Designing a minibinder against a peptidase C51 domain

The binder covers a surface where a helix and neighboring strands offer nonpolar side chains bordered by charged ones. The target is a peptidase C51 domain-containing protein from Sphingobacteriaceae, possibly a single domain of it.

Target sequence: MKRYASSGVRERIVYIAVHEIGVREATGHNDGKRVEEYLAYTGLGKGHAWCAAFASWCYGQAGLAAPRNAWSPALFPMARRYTAQQIRQGTVRQADLFAIYSSSLQRINHVGMVLKKEGNWIVTVEGNVDNRVLCKRRPLATIYAFSNWLD

Starting binder, 81 residues: QNNSSAEALRFVKRQPAVRRALEKVKRGEELSSEERISLIVAIALVVEYGGEKAKELREALKKKASVEELGKILLEILEEQ

The two are predicted to dock like this:
Amino acid sequence: MKRYASSGVRERIVYIAVHEIGVREATGHNDGKRVEEYLAYTGLGKGHAWCAAFASWCYGQAGLAAPRNAWSPALFPMARRYTAQQIRQGTVRQADLFAIYSSSLQRINHVGMVLKKEGNWIVTVEGNVDNRVLCKRRPLATIYAFSNWLD
Amino acid sequence: QNNSSAEALRFVKRQPAVRRALEKVKRGEELSSEERISLIVAIALVVEYGGEKAKELREALKKKASVEELGKILLEILEEQ
Repeated sequence: MKRYASSGVRERIVYIAVHEIGVREATGHNDGKRVEEYLAYTGLGKGHAWCAAFASWCYGQAGLAAPRNAWSPALFPMARRYTAQQIRQGTVRQADLFAIYSSSLQRINHVGMVLKKEGNWIVTVEGNVDNRVLCKRRPLATIYAFSNWLD
Repeated sequence: QNNSSAEALRFVKRQPAVRRALEKVKRGEELSSEERISLIVAIALVVEYGGEKAKELREALKKKASVEELGKILLEILEEQ
């Protein structure tokens, strides 16, 4: 079974994402040279929400063809979602994606990347939060879904 | 209220995998995959929450420094505490 390539690529994706921390929008309107590069990877110009585009771009920089979509729900197809049992068993790994659900929009409206799961918390790297790429600690209870594009 | 840089540095410094990784960086030893990931996570946290103390670390990130180079900078930051 060829699992070692997946392990190496996860480290590369995380490395790529962390090096983007500090990238920010030029005017606060989903713009700026680097932000527009993330969007362009998914076929969009400036002015669009870019959290899913950022996650897609990081995967693309690591040589992966998928995911490649700026629409946040598209990064969490049911076939790639972790089950509640898998999450409880601690199977979520670095570079996996996480979703935040918006009750007002009645859909997933934010995507970020897992750096590490720490008990009831995750450490993340995310785009389009406070107009930039940043690292956060988020309570596990606030996460709607996780997706795995690499195994 | 301020999530002071001292709190972020203490949090990172307490992590056993981070301490092991930094000891290996200090000795020039090869890191395991687990140690590399733990170290890059620690770097991300210090870049985000470390305030002015993380300035050199942020600059090195922009220049795509290796995990080992970033680890040396992190070690210096943590030892100044």

The binder's third helix lies across target Glu11 and Val18 on the helical side and Leu115, Val123 and Cys135 on the strands. Its fourth and fifth helices and their connecting loop meet target Tyr15 and His19. All structures and outcomes here are computed, not measured, so every verdict on binding is a prediction.

Each variant mutates the binder and is compared with the reference, the best design so far, which changes only where stated.

1. Problem: Binder Leu45, in helix 3, rests against target Val123, Cys135 and Arg137. How does predicted affinity change with p.Leu45Lys? Solution: It falls. Lysine finds no stable contact, and the binder's Arg36 salt bridge to target Glu11 and Glu48 contacts with target Cys135 disappear. A positive charge probably suits neither the nonpolar patch nor the adjacent arginine.

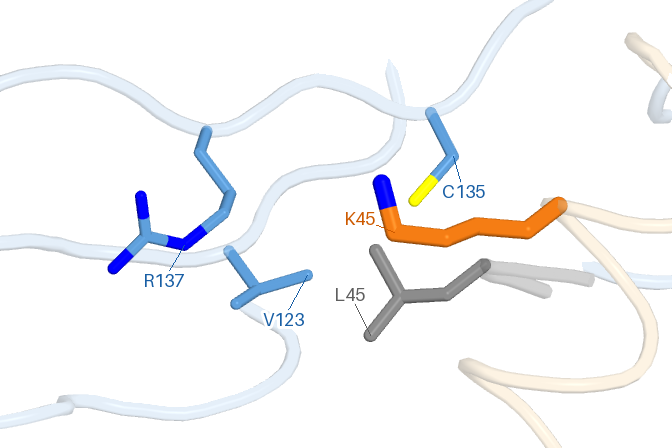
p.Leu45Lys beside target Val123, Cys135 and Arg137, with the old side chain gray, the new one orange and target residues blue. In every panel, a dashed line is a polar contact in that particular model; the discussion ignores those that don't recur across predictions.

2. Problem: Binder Ala44, in helix 3, nestles against target Val18 and Cys135. Should p.Ala44Asn be kept or cut, or does it not matter? Solution: Cut; predicted binding worsens greatly. The variant cannot be placed reliably on the target. Asparagine is larger and polar, and the space may be too tight for it.

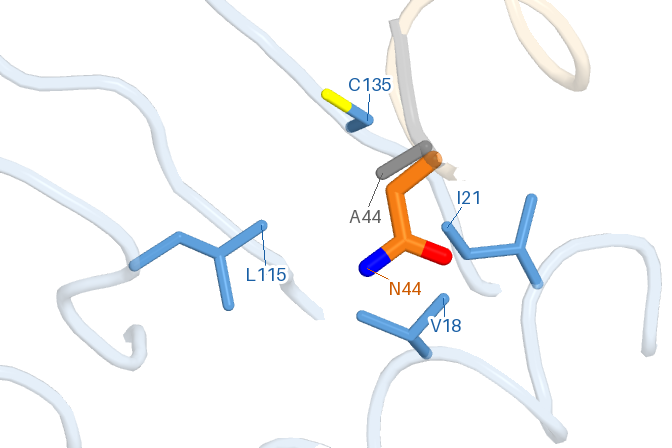
p.Ala44Asn laid onto the earlier design's pose, with target Val18, Ile21, Leu115 and Cys135.

3. Problem: Binder Glu48, in helix 3, forms a salt bridge with target Arg132, lies against target Cys135 and hydrogen-bonds to its backbone. Does p.Glu48Asp help, hurt or leave predicted binding alone? Solution: It hurts badly, and no trustworthy binding position emerges. Aspartate keeps the charge but is one carbon shorter, so side-chain length may matter here.

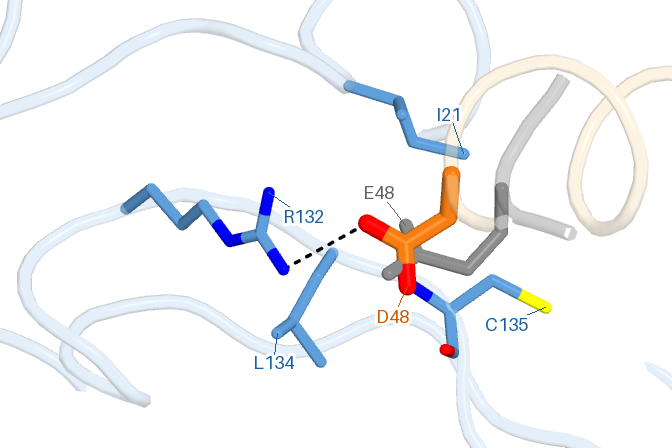
p.Glu48Asp with target Ile21, Arg132, Leu134 and Cys135.

4. Problem: Binder Ala44 again starts against target Val18 and Cys135. Is p.Ala44Ile predicted to engage the target more strongly? Solution: No, far less strongly, and the modelled placement is uncertain. Since polar and nonpolar replacements both fare poorly, their extra bulk is the likely cause.

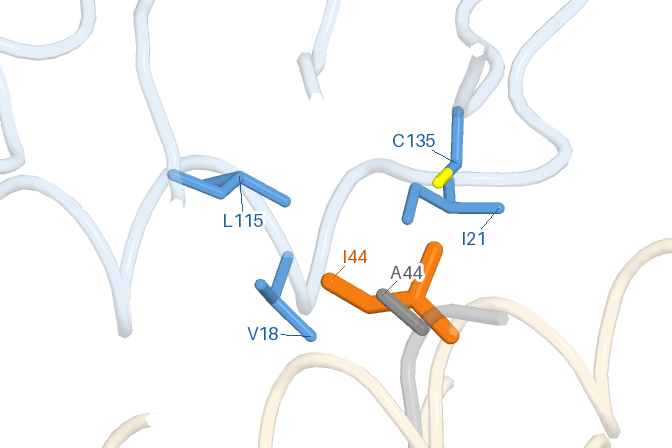
p.Ala44Ile with target Val18, Ile21, Leu115 and Cys135.

5. Problem: Binder Ile37, in helix 3, touches target Glu11 and Gln94. Is the p.Ile37Leu variant predicted to bind worse than the reference? Solution: No, better, and it becomes the reference. Leucine keeps Gln94 and exchanges Glu11 for target Lys116. It branches farther from the backbone than isoleucine and favors helices more, either of which could improve the fit.

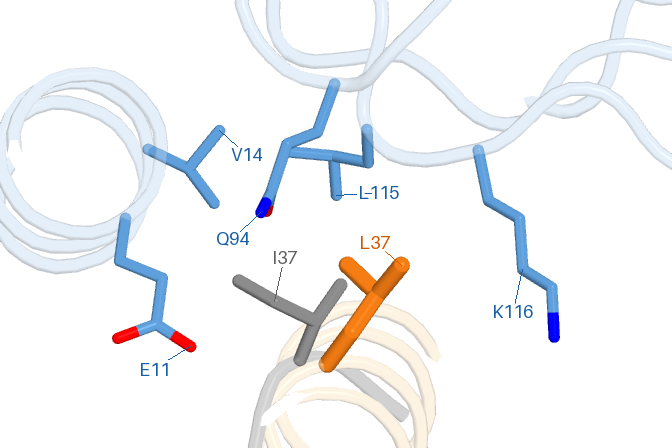
p.Ile37Leu with target Glu11, Val14, Gln94, Leu115 and Lys116.

6. Problem: Binder Leu70, in helix 5, only grazes target His19. Would p.Leu70Gln be a step backward? Solution: Yes, predicted binding worsens. Glutamine hydrogen-bonds to target Tyr15 and His19, but binder Ile40 loses target Val18. The new bonds may not repay the loss of a nonpolar side chain, since polar groups must give up water to form them.

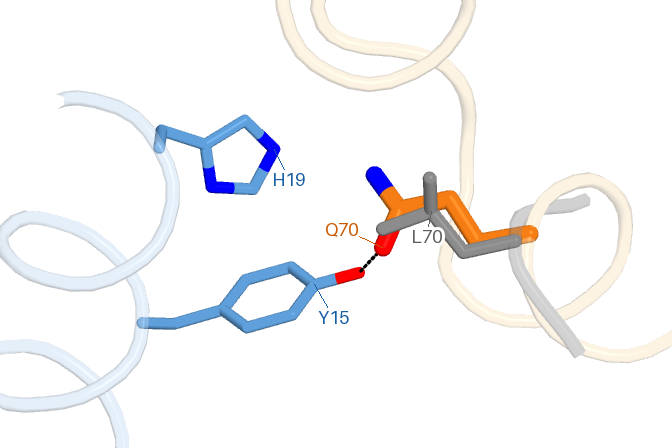
p.Leu70Gln with target Tyr15 and His19.

7. Problem: Binder Leu45 covers target Val123, Cys135 and Arg137. What does p.Leu45Ala do to predicted affinity? Solution: It falls sharply. Alanine just brushes Cys135, although binder Glu48 gains target Leu134 and binder Tyr49 hydrogen-bonds to the Cys135 backbone. A methyl group probably leaves too much of the patch uncovered.

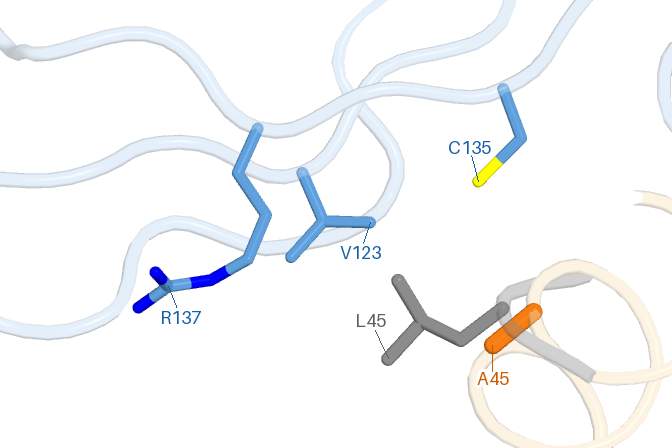
p.Leu45Ala with target Val123, Cys135 and Arg137.

8. Problem: In the reference carrying Leu37, binder Glu48 still holds target Arg132 and Cys135. What is the call on p.Glu48Asp here: keep, cut or indifferent? Solution: Cut; predicted binding is again much worse. Yet aspartate retains these interactions and adds target Leu134, while binder Tyr49 hydrogen-bonds to the backbone of target Arg137. The contacts do not explain the loss.

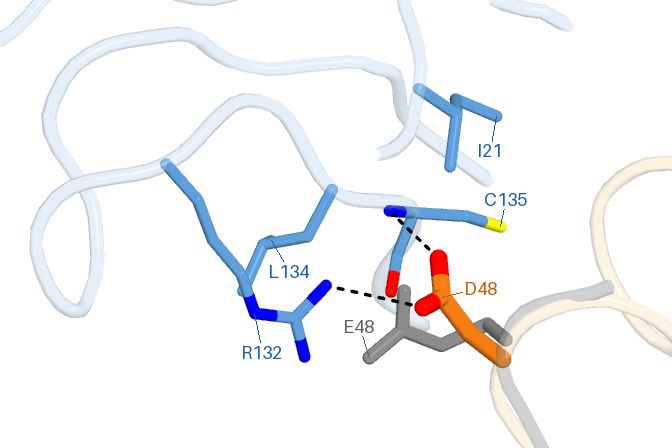
p.Glu48Asp with target Ile21, Arg132, Leu134 and Cys135.

9. Problem: Binder Ser38, in helix 3, makes glancing contact with target Lys116. How does p.Ser38Asp rate for predicted binding: helpful, harmful or neutral? Solution: It helps and joins the reference. Aspartate forms a salt bridge with Lys116, plausibly outweighing repulsion from nearby target Glu118. Binder Ile40 also shifts from target Val18 to Glu11 and Val14, binder Glu48 gains target Leu134, and binder Val67 leaves target Tyr15.

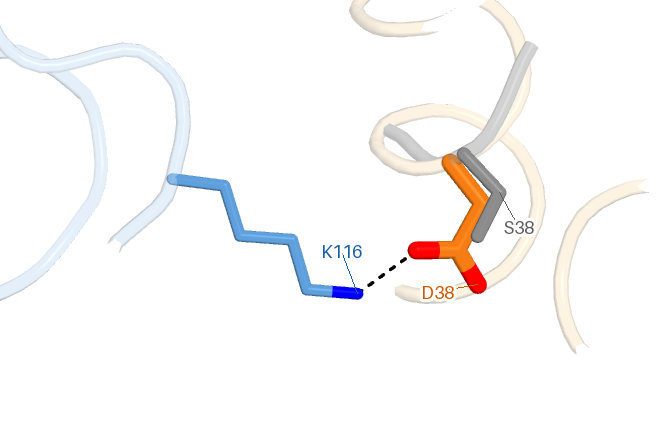
p.Ser38Asp with target Lys116.

10. Problem: Binder Lys62, in helix 4, skims target His19. Is p.Lys62Leu expected to strengthen the hold on the target? Solution: No, the predicted hold weakens. Leucine has no lasting target contact, and binder Ile40 slips from target Glu11 and Val14 back to Val18. A greasy side chain may be poorly suited to this edge, though the contacts give no clear cause.

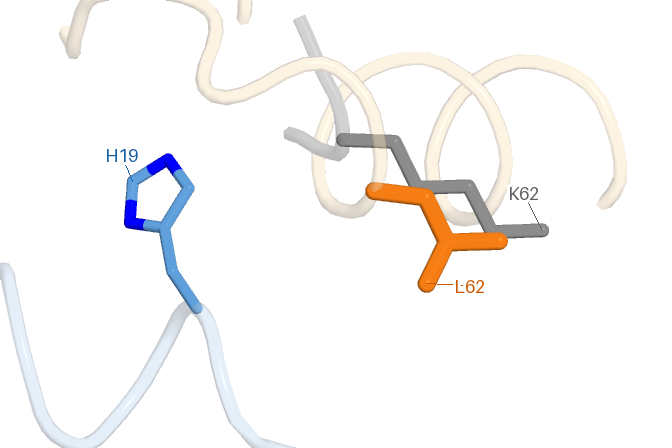
p.Lys62Leu with target His19.

11. Problem: Binder Ile40, in helix 3, leans on target Glu11 and Val14. Is p.Ile40Leu computed to bind worse than the reference? Solution: No, better, so it is carried forward. Leucine spans target Val14, Tyr15 and Val18, apparently fitting this nonpolar helix face more fully. Binder Leu37 gains target Glu11 and Val14, and binder Ser33 hydrogen-bonds to Glu11. The gain comes despite losses that include binder Asp38's salt bridge.

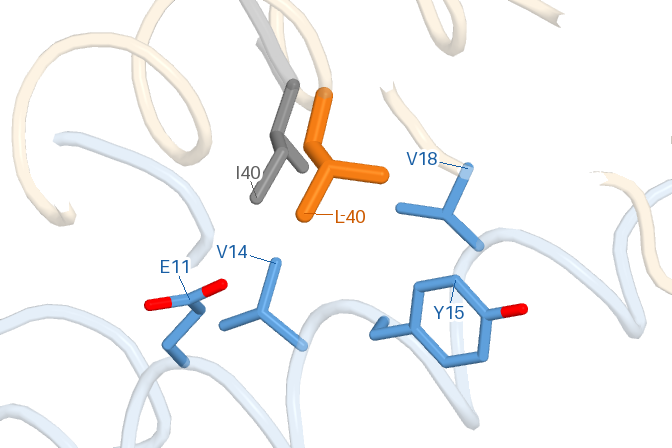
p.Ile40Leu with target Glu11, Val14, Tyr15 and Val18.

12. Problem: Binder Ala17, in helix 2, has no regular contact with the target. Would p.Ala17Ser set the binder back? Solution: No, predicted binding more or less stands still. Serine comes just within reach of target Lys116, probably too lightly to matter.

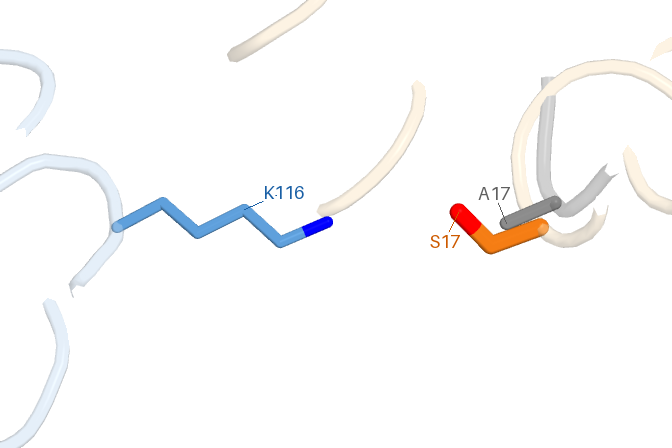
p.Ala17Ser with target Lys116.

13. Problem: Binder Ala6, in helix 1, lies outside the interface. How does predicted affinity respond to p.Ala6Lys? Solution: It holds about steady. Lysine does not engage the target either, so its charge presumably has little to act on.

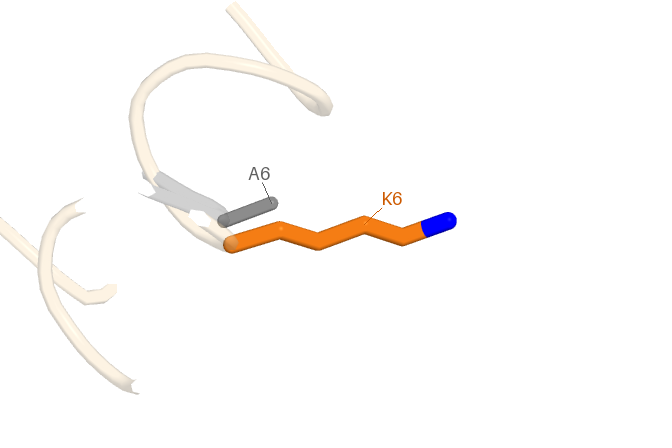
p.Ala6Lys, with no target residue close enough to draw.

14. Problem: Binder Ser33, in helix 3, hydrogen-bonds to target Glu11. Is p.Ser33Glu one to keep, cut or regard with indifference? Solution: Indifferent; predicted binding is roughly flat. Glutamate lies against target Ser7 and Glu11 and hydrogen-bonds to the backbone of target Gly8. Repulsion from Glu11 may cancel those gains.

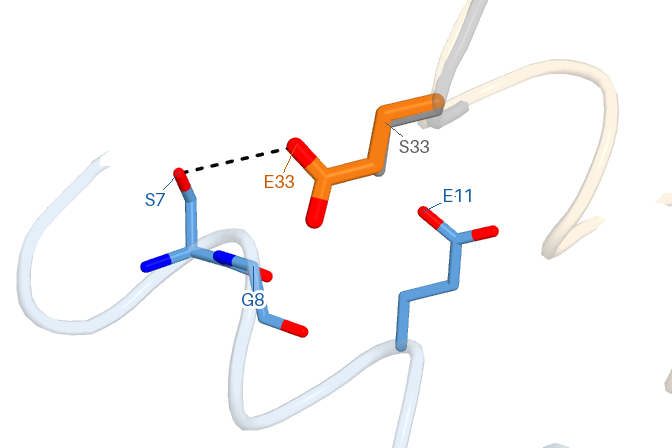
p.Ser33Glu with target Ser7, Gly8 and Glu11.

15. Problem: Binder Pro16, in helix 2, stays clear of the target. Is p.Pro16Ala predicted to help, hurt or be neutral? Solution: Neutral. Alanine stays clear too. Binder Asp38 regains its bridge to target Lys116 while binder Leu37 and Leu40 shed some contact with the target helix, changes that may offset each other.

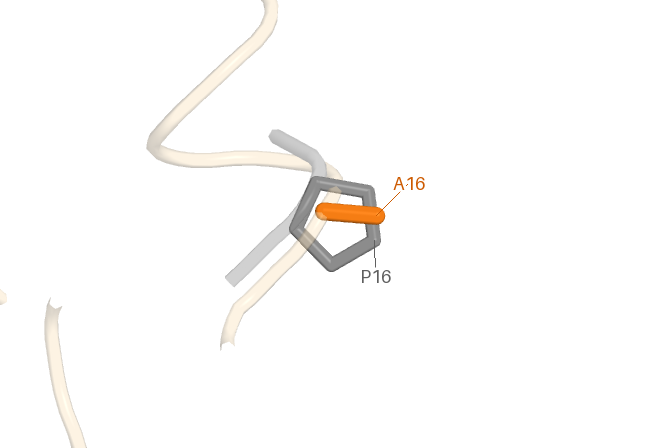
p.Pro16Ala, with no target residue close enough to draw.

16. Problem: Binder Lys64, in a loop, hydrogen-bonds through its backbone to target Tyr15 and sits near the like-charged target Arg34. Is p.Lys64Asn predicted to bind more strongly? Solution: No, about as strongly. Asparagine removes the repulsion and adds a hydrogen bond to Tyr15, while binder Leu61 loses target Val18. Water may blunt polar changes at this rim.

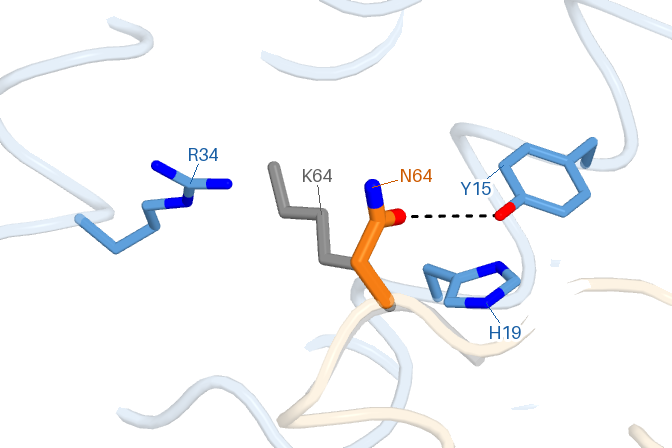
p.Lys64Asn with target Tyr15, His19 and Arg34.

17. Problem: Binder Leu70 has only faint contact with target His19. Is p.Leu70Phe modelled to bind worse than the reference? Solution: No, they are comparable. The ring settles against target Tyr15 and His19, but binder Leu40 and Leu61 lose target Val18, and binder Leu45 loses target Arg137. The larger side chain seems to redistribute packing without improving it.

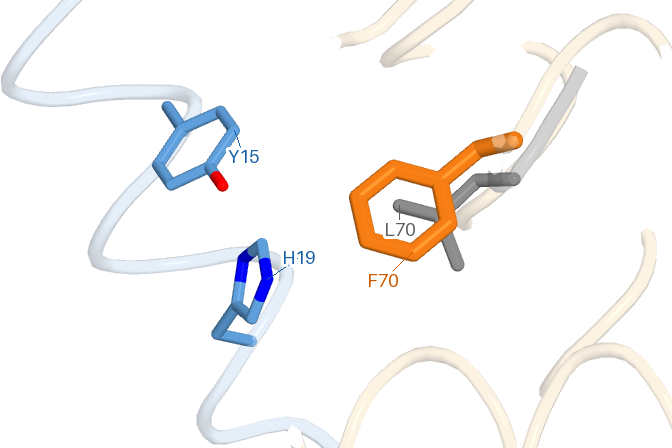
p.Leu70Phe with target Tyr15 and His19.

18. Problem: Binder Ile43, in helix 3, lightly brushes target Val18. Would p.Ile43Arg be a backward step? Solution: Yes, predicted binding worsens greatly. Arginine finds no target partner and the binder shifts position. Binder Arg36 loses target Glu11, binder Leu37 loses target Gln94, and binder Phe11 meets target Lys116 and Glu118. A long, charged side chain here may disrupt the packing that positions the helix.

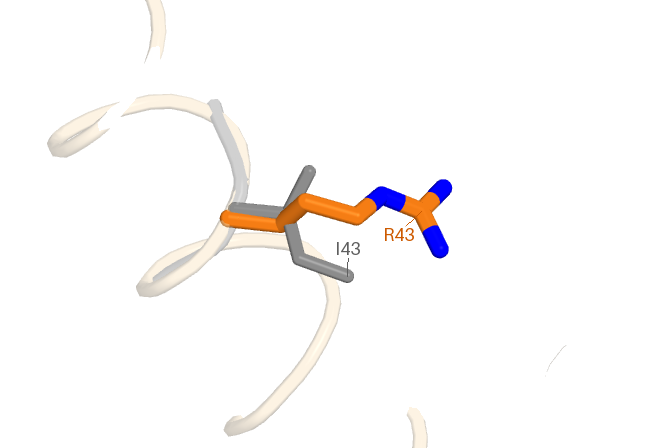
p.Ile43Arg with the old binder laid onto the new pose, and no target residue close enough to draw.

19. Problem: Binder Leu45 sits on target Val123, Cys135 and Arg137. What change in predicted affinity follows p.Leu45Ile? Solution: It falls. Isoleucine only grazes Val123 and Cys135, and binder Leu61 loses target Val18. Together with lysine and alanine, this suggests that the patch needs leucine's shape as well as its nonpolar character.

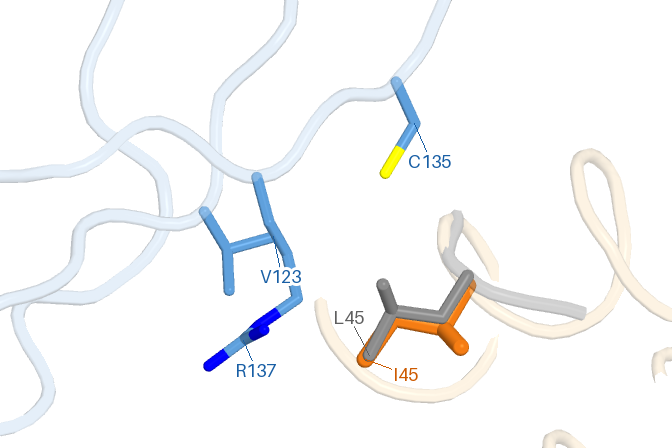
p.Leu45Ile with target Val123, Cys135 and Arg137.

The best design is variant 11, carrying p.Ile37Leu/p.Ser38Asp/p.Ile40Leu. It is predicted to bind far better than the starting binder, with a confidently modelled interface.

Final binder: QNNSSAEALRFVKRQPAVRRALEKVKRGEELSSEERLDLLVAIALVVEYGGEKAKELREALKKKASVEELGKILLEILEEQ

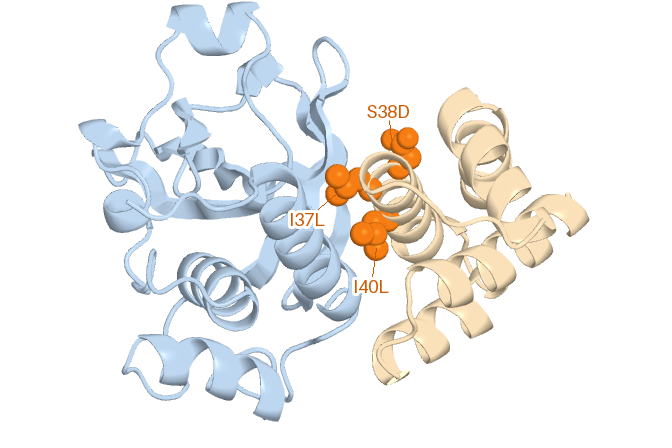
The whole final complex, with the target pale blue, the binder pale orange and side chains that differ from the start as orange spheres.

The predictions favor a binder whose third helix presents closely fitting nonpolar side chains: Leu37 against target Glu11, Val14 and Gln94; Leu40 against target Val14, Tyr15 and Val18; and Leu45 against target Val123, Cys135 and Arg137. Leucine outperforms isoleucine at each. Binder position 44 is best left small beside target Val18 and Cys135.

Around this core, they favor binder Glu48 for target Arg132 and the Cys135 backbone. Binder Asp38 is preferred to serine, although its bridge to target Lys116 is absent from the final model. Binder Arg36 pairs with target Glu11, and binder Val41 and Leu61 add nonpolar contact, but these positions are untested.

The changes to avoid in the binder are bulk at 44, a shorter acid at 48, arginine at 43, lysine or alanine at 45, leucine at 62 and glutamine at 70. Extra contacts at the rim bring no predicted gain, so the fit of the central helix deserves attention first.